Mutating a nanobody against isopentenyl-diphosphate Delta-isomerase

Target, the isomerase from Mycobacteriales: MIIHNERRLPVAPKQPPLTADSEHVVLLDDALLPAGSAPKATVHDAETPLHLALSCYLFDQDRRLFVSQRARSKLTWPGVVTNSACGHPLPGEPLHHAARRVVRRELGCEIRELSTVLPHFSYRAVSSANIVEWEYCPVVVARVDSRELSPNPEEVEGGLWLRWDSFVELARQPEAMGLSPWCRLQMKELGEHQAPYERADRTNELPGYLQ

Starting nanobody (VHH): QVQLVESGGGLVQPGGSLRLSCAASGSIGSLLSSGWYRQAPGKQRELVAHIKSDGSTRYADSVKGRFTISRDNAKNTVYLQMNSLKPEDTAVYYCNEFRMEPVDPGGEIYLIRNSWGQGTQVTVSS

Structure prediction before any mutation:
């Protein structure tokens, strides 16, 4: 079964961007519609409910991807190599607003261009510490200026700027980079023959509450 | 390999001043950012002050107007001038840097490296 069989979600009402509390995540029902919220600080455990997330792939002015290493101080997947940034939209927050907020907070960058390349991506993973991630996690591609990079050391241990095809080749090697499970799954969907920034913008396929 | 050494901490009375220094040695590559963080007993480490390579700065609300971050690029040293010190400023102060360096001969792959100092104690006695 190809995961692209997801039906389109309903259009959300117009709402201004949230200016408020960043400490909650959006819980989702099995139709991927908002069904309440939970404090971010306590939502991840052995029984993590399905919730809304996002993944960012950042490309610089020379078309290099930022591949991040998660800070060793993080509770989940510490020190693991992954896509550029991940985060959780706030209740009522459009996906692209959330992506700009997350990238600014974690990496210090301003997004120049932004598109949605995997609007239907979802995954569930269990860490070695028995912590569950279970997310509807649309994937965005963004353009940034690598000279603006100013990582938050509580989120980011370090990383690499490299071209997409180099990253794909490194991900194949038997001596694993230790890629996050969501990054592995996302790379599989993005494919090897086209860089993510060459893919069509599919923002119009997002559920209305994320537009 | 970059090593960061903090100095300038110590014991000071409320209202006093201290100047912290963080000297980088063995550094390779381009500086992206430097910062000062602090951790009081039983608390999480928090940002105090941050400076990007372009000179732009950011401060925690609790220190705005009292603390100033600056950098001397020729000496690879970042400073924190701390004025009007309060007992609440008592903590271990750590410096942090991110640097970018090429790791292949063609300059196609850049490593972003995080470095922390070992910390310097600041105590503001009541």
């Amino acid at each position: 079964m190809i995961i692209h069989n997801e039906r389109r979600l309903p259009v959300a009402p117009k709402q201004p961007p949230l200016t408020a509390d960043s400490e909650h995540v959006v819980l989702l029902d099995d139709a991927l519609l908002p069904a309440g919220s939970a404090p971010k600080a306590t939502v991840h455990d052995a029984e993590t409910p399905l919730h809304l997330a996002l993944s960012c792939y950042l490309f610089d002015q020379d078309r290099r991807l930022f591949v991040s290493q998660r800070a060793r101080s993080k509770l989940t997947w510490p020190g693991v190599v992954t896509n550029s940034a991940c985060g959780h939209p706030l209740p009522g927050e459009p996906l692209h607003h959330a992506a700009r907020r997350v990238v600014r907070r974690e990496l210090g960058c301003e997004i120049r261009e932004l598109s949605t390349v995997l609007p239907h991506f979802s995954y569930r993973a269990v860490s070695s510490a028995n912590i569950v991630e279970w997310e509807y996690c649309p994937v965005v591609v963004a353009r940034v200026d690598s000279r603006e990079l100013s990582p938050n050391p509580e989120e980011v241990e370090g990383g690499l700027w490299l071209r997409w095809d180099s990253f794909v080749e490194l991900a194949r090697q038997p001596e694993a980079m230790g890629l996050s499970p969501w990054c592995r799954l996302q790379m599989k969907e993005l494919g090897e023959h086209q860089a993510p920034y060459e893919r069509a913008d599919r923002t119009n396929e997002l559920p209305g509450y994320l537009q | 390999q970059v090593q960061l050494v903090e100095s300038g901490g110590g014991l000071v009375q409320p209202g006093g001043s201290l100047r912290l220094s963080c000297a980088a040695s063995g550094s390779i590559g381009s500086l992206l950012s430097s910062g000062w963080y602090r951790q009081a007993p039983g608390k999480q480490r928090e940002l105090v002050a941050h400076i990007k390579s372009d000179g732009s700065t950011r401060y925690a609300d609790s220190v705005k107007g009292r603390f100033t971050i600056s950098r001397d690029n020729a000496k690879n040293t970042v400073y924190l001038q701390m004025n009007s010190l309060k007992p609440e400023d008592t903590a271990v102060y750590y410096c942090n840097e991110f640097r970018m360096e090429p790791v292949d001969p063609g300059g196609e792959i850049y490593l972003i490296r995080n470095s922390w100092g070992q910390g310097t104690q600041v105590t503001v006695s009541s």

Nothing was tested at the bench: all structures and effects on binding were model predictions. Residues were numbered sequentially along each chain, without an antibody scheme.

The site lay mostly within target residues 146 to 163, together with Arg64 and Phe66. The binder's CDR3 ran alongside a target strand, with backbone hydrogen bonds from Tyr110 to target Trp161 and from Ile112 to target Gly159. Binder Tyr37, Asn96, Phe98 and Trp116 gathered around Pro153 in a neighboring target loop, while CDR1 and CDR2 met target Leu149 and Ser150. The starting design served as the first lead.

Step 1. G107S, in CDR3, was computed to be about neutral and was not kept. The backbone of Gly107 had hydrogen-bonded to target Arg64, whereas serine found no lasting partner, which suggested that this bond contributed little.

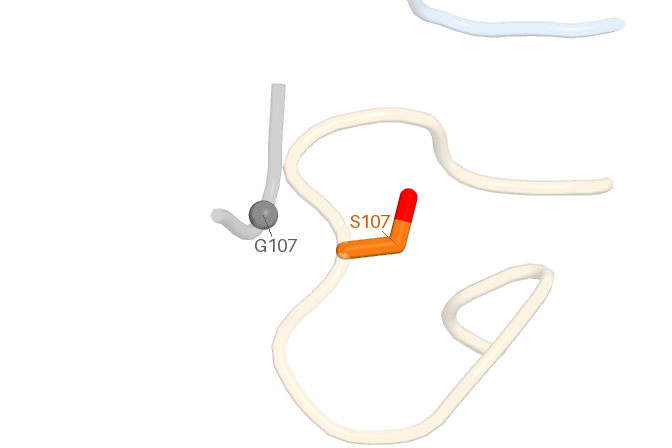
G107S, with the old residue in gray and the new in orange; target residues, otherwise blue, were too distant to be drawn. Throughout, dashed lines are the polar contacts of just the one model drawn; the discussion ignores those that don't recur across predictions.

Step 2. K52L in CDR2, with Y110K and L111V in CDR3, gave a poorer predicted binder. Lys52 had hydrogen-bonded to the backbone of target Gly108 and Glu148; leucine, with no side-chain donor, only grazed target Ser150. Lys110 kept the backbone bond to target Trp161 but lost tyrosine's packing against that residue and Arg64. Val111 still met target Leu160, while Gly107 lost its bond. The cost could not be assigned to one mutation.

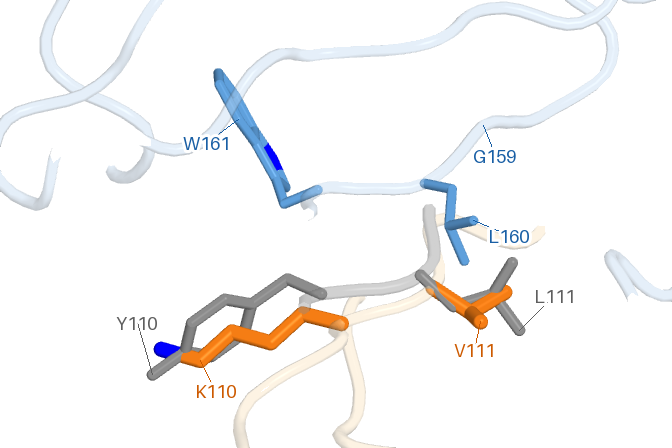
Y110K and L111V beside target Gly159, Leu160 and Trp161.

Step 3. The CDR3 pair F98L and E108G was computed to be strongly unfavorable. Phe98 had rested against target Pro151 and Pro153, and the Glu108 backbone had bonded to target Arg64. The variant could not be placed reliably, so its contacts were unknown. Aromatic faces stack well on proline, making the lost ring one plausible cause and glycine's flexibility another.

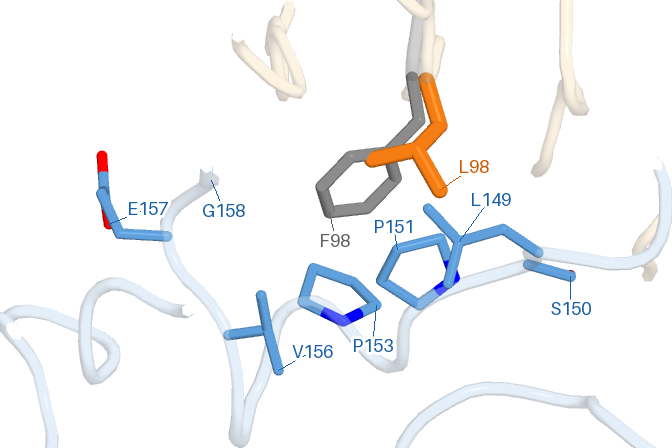
F98L overlaid on the earlier pose, near target Pro151, Pro153 and Val156.

Step 4. F98L with G106S also made a much poorer predicted binder, again with an uncertain binding mode. Gly106, in CDR3, had held no persistent contact, so suspicion fell on the mutation shared with the previous step.

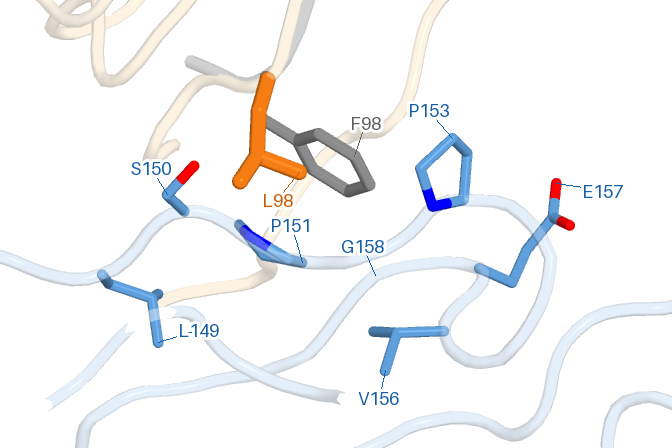
F98L superimposed on the earlier pose, with target Ser150, Pro151 and Pro153.

Step 5. F98V alone was computed to be strongly unfavorable and left no dependable placement on the target. This isolated position 98. A short, branched valine probably could not cover the two target prolines as the phenyl ring had.

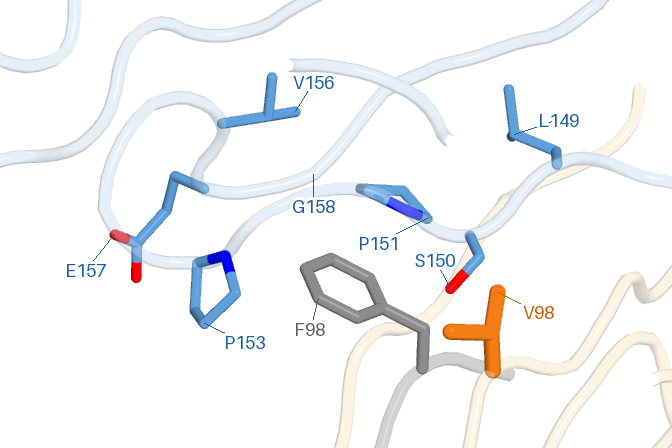
F98V facing target Pro151, Pro153 and Val156.

Step 6. Combining L32F in CDR1 with G107K produced a much poorer predicted binder. Phe32 retained leucine's contact with target Leu149 and also reached Pro151, while Lys107 gave up the bond to target Arg64 and merely brushed Ser166. Binder Glu108 traded its own Arg64 bond for a salt bridge to target Arg163, Asn114 gained a backbone bond to target Glu157, and His50 settled against target Ser150. However, Ile112 lost contact with target Leu149. The bulkier ring may have disturbed that hydrophobic cluster, though the mutations were not separated.

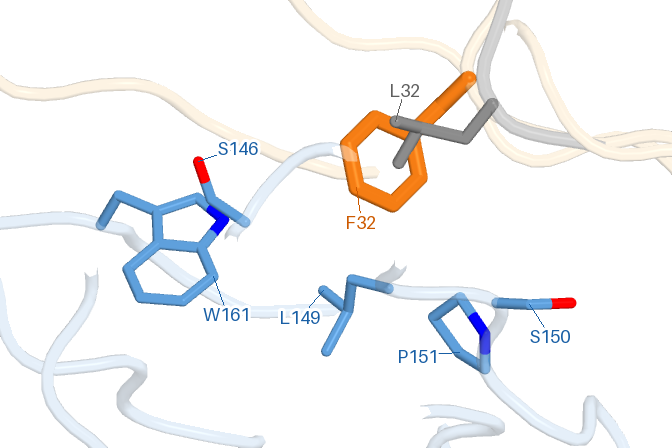
L32F among target Leu149, Pro151 and Trp161.

Step 7. L111V by itself left predicted binding essentially unchanged, and leucine stayed. Both side chains lay against target Leu160, so the smaller one seemed sufficient. This pointed to K52L, Y110K or both as the source of the loss in step 2.

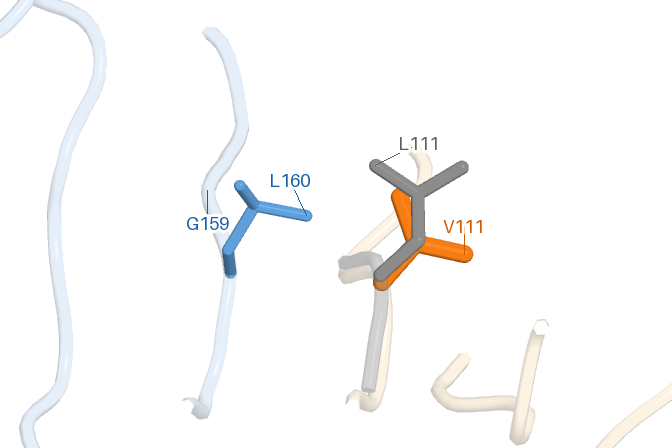
L111V next to target Gly159 and Leu160.

Step 8. L32G was computed to be highly unfavorable. It removed the side chain that had leaned on target Leu149, and no trustworthy complex emerged. That hydrophobic contact appeared important, although glycine might also have loosened CDR1.

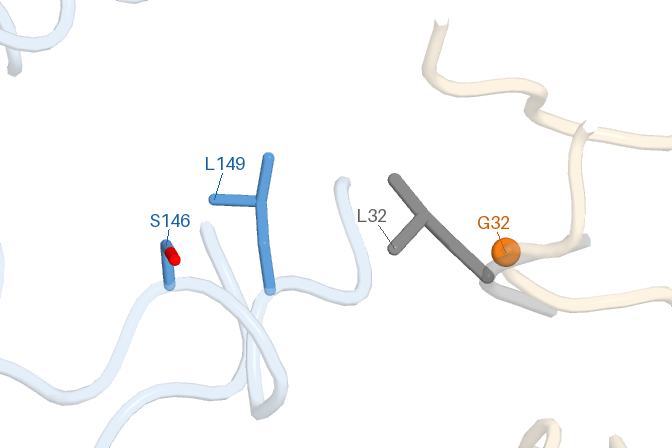
L32G overlaid on the earlier pose, beside target Ser146 and Leu149.

Step 9. E108P with Y110L gave a better predicted binder, which became the current lead. Pro108 preserved the backbone bond to target Arg64. Leu110, like tyrosine, lay against target Arg64 and Trp161 and bonded to the Trp161 backbone. Binder Gly107 lost its Arg64 bond, so the contacts did not explain the gain. Proline may have stiffened the loop usefully, or leucine may have fitted more easily.

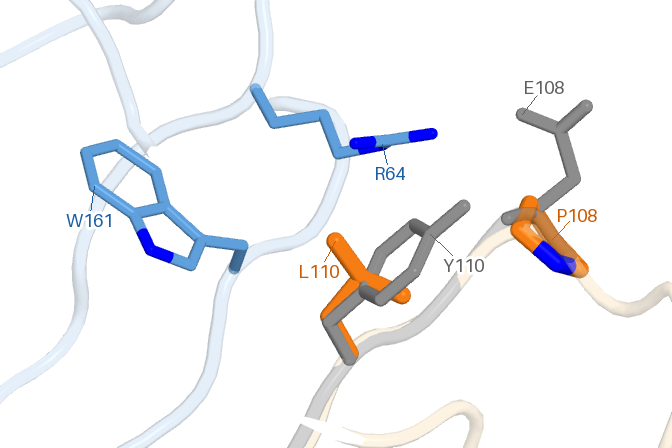
E108P and Y110L with target Arg64 and Trp161.

Step 10. L32Y plus F98W was computed to be strongly unfavorable relative to the new lead. Larger aromatics replaced the side chains facing target Leu149 and the Pro151/Pro153 pair, and the binder's position became uncertain. Crowding at either site was a possible cause.

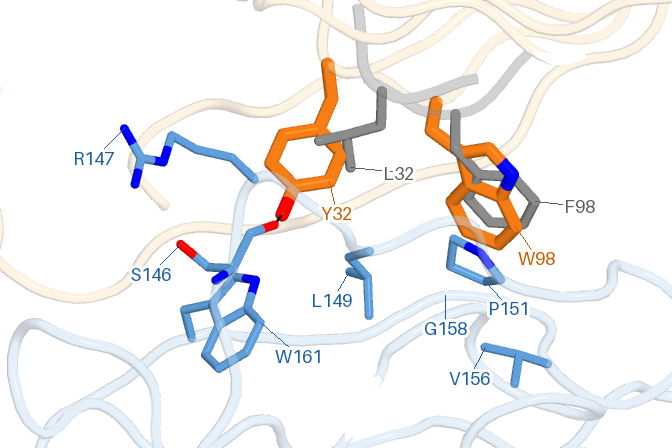
L32Y and F98W around target Leu149, Pro151 and Trp161.

Step 11. I112V, in CDR3, was computed to be favorable and was carried forward. Valine kept the backbone bond to target Gly159 and the hydrophobic contacts with Phe66 and Leu149, but in this model lacked isoleucine's packing against Gly159 and Trp161. Both residues are beta-branched and suit a strand; being one carbon smaller perhaps let valine sit with less strain.

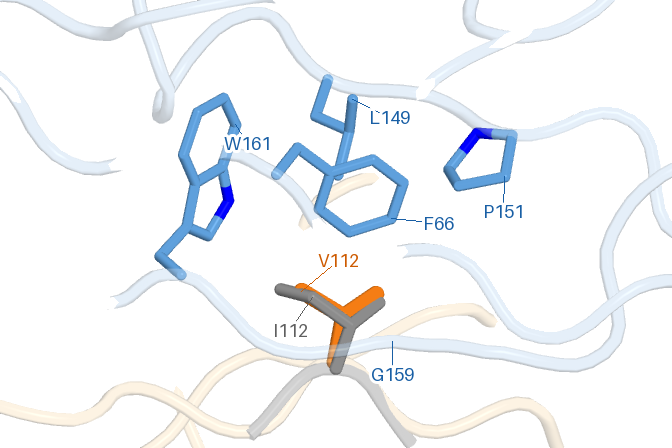
I112V amid target Phe66, Leu149, Gly159 and Trp161.

Step 12. L32Y with P108V yielded a poorer predicted binder. Tyr32 stayed against target Leu149 and added a hydrogen bond to Trp161, and binder Gly107 regained its bond to target Arg64. Pro108 had only skimmed target Arg64 and Trp161 in the current lead's model; valine did likewise and also grazed Leu162. The extra bonds may have been outweighed by bulk at 32 or lost rigidity at 108.

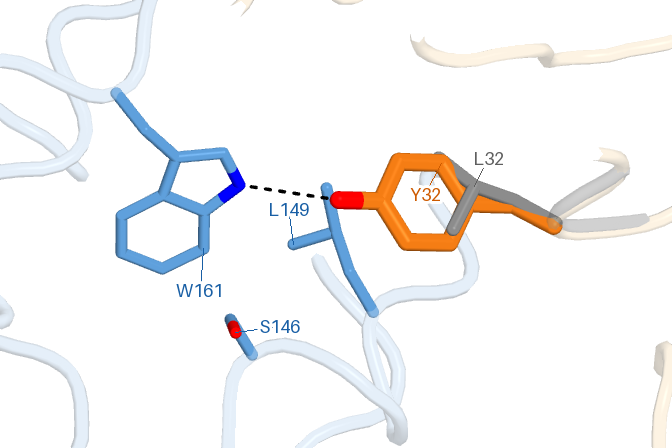
L32Y near target Ser146, Leu149 and Trp161.

Step 13. The CDR3 mutations G106N, I109T and R113K together made a better predicted binder, and all entered the current lead. Positions 106 and 113 had no consistent target partner before or after. Ile109 had touched target Leu160 and Leu162, while the smaller, more polar threonine kept only Leu162. These contacts offered no clear explanation, and no single mutation could be credited.

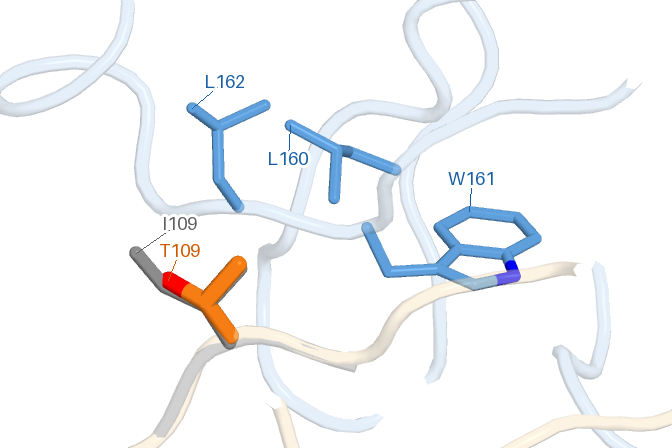
I109T alongside target Leu160, Trp161 and Leu162.

Step 14. F98L, now alone, was computed to be strongly unfavorable. Without the ring against target Pro151 and Pro153, the complex again could not be modelled with confidence. This mutation was therefore probably enough to explain steps 3 and 4.

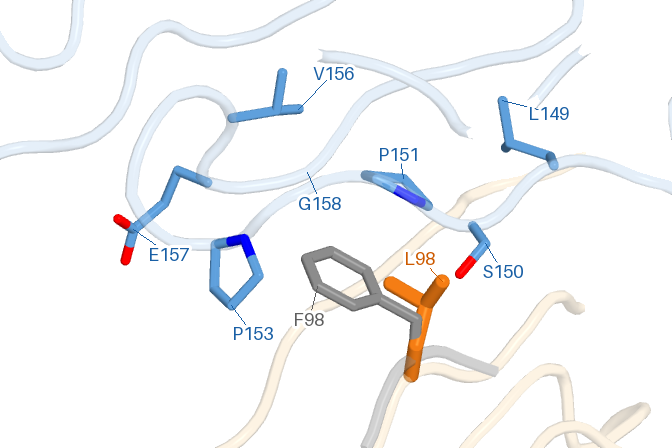
F98L opposite target Pro151, Pro153 and Val156.

Step 15. P108G with L110Y was computed to be unfavorable. In the current lead, Pro108 had bonded through its backbone to target Arg64 and rested against Arg163; glycine made only glancing contacts. Tyr110 kept the Arg64 contact and the backbone bond to target Trp161, but lost leucine's packing on that tryptophan. A new bond from the binder's Gly107 backbone to target Arg163 did not compensate. As in step 9, loop rigidity and side-chain fit could not be told apart.

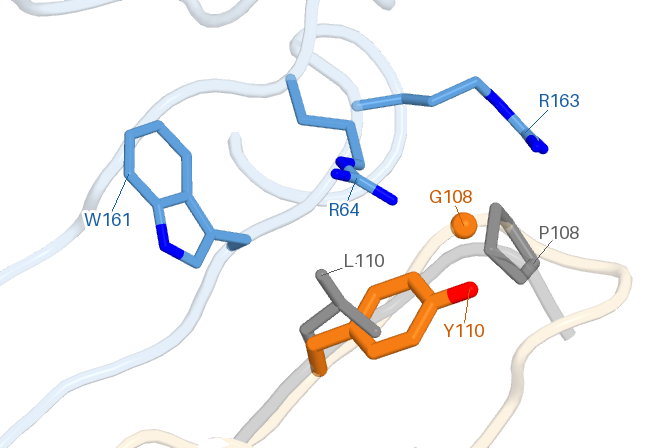
P108G and L110Y with target Arg64, Trp161 and Arg163.

Step 16. F98M gave a much poorer predicted binder. Methionine still reached target Pro151 and Pro153, and binder Asn114 gained contact with target Glu157. Touching the prolines was apparently not enough; a flexible chain probably substituted poorly for a flat, rigid ring.

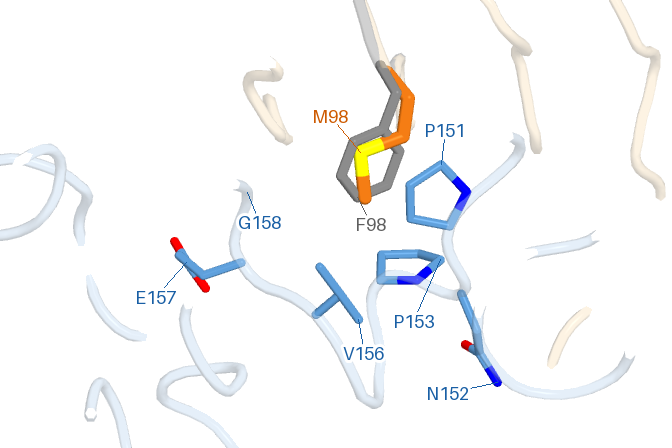
F98M beside target Pro151, Pro153 and Glu157.

The best design overall came from step 13. It carried G106N, E108P, I109T, Y110L, I112V and R113K, all in CDR3, and was a far better predicted binder than the start, with a confidently modelled interface.

Final sequence: QVQLVESGGGLVQPGGSLRLSCAASGSIGSLLSSGWYRQAPGKQRELVAHIKSDGSTRYADSVKGRFTISRDNAKNTVYLQMNSLKPEDTAVYYCNEFRMEPVDPNGPTLLVKNSWGQGTQVTVSS

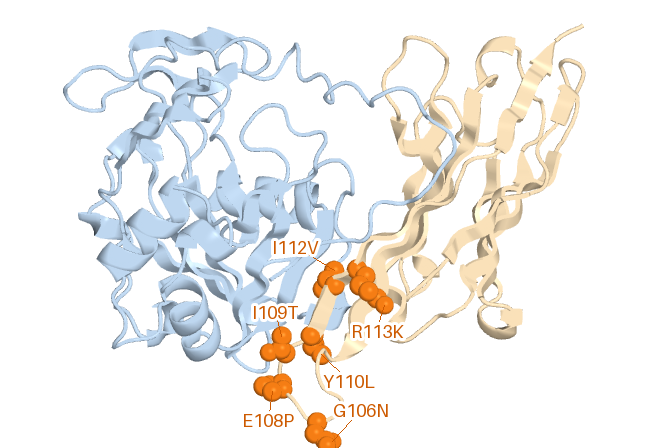
The final complex, with the target in pale blue, the binder in pale orange and the side chains that differ from the start as orange spheres.

For this target, the predictions favored phenylalanine at binder position 98, over target Pro151 and Pro153, and leucine at 32, against target Leu149. Along the CDR3 stretch that paired with the backbone of target Gly159 and Trp161, they favored Pro108 together with Leu110, either leucine or valine at 111, and a compact valine at 112 facing target Phe66 and Leu149. Asn106, Thr109 and Lys113 were supported only as a group. The final design also kept Lys52's hydrogen bonds to the target backbone. Binder His50 at target Ser150, the Arg45 salt bridge to target Glu154, and Tyr37, Asn96 and Trp116 around target Pro153 persisted but were never varied.

The predictions argued against aliphatic residues or methionine at 98 and glycine at 32. On evidence from combined mutations only, they also disfavored tryptophan at 98, aromatics at 32, Leu52 with Lys110, and replacing Pro108. Side-chain size and shape appeared to matter more to predicted binding than added contacts did.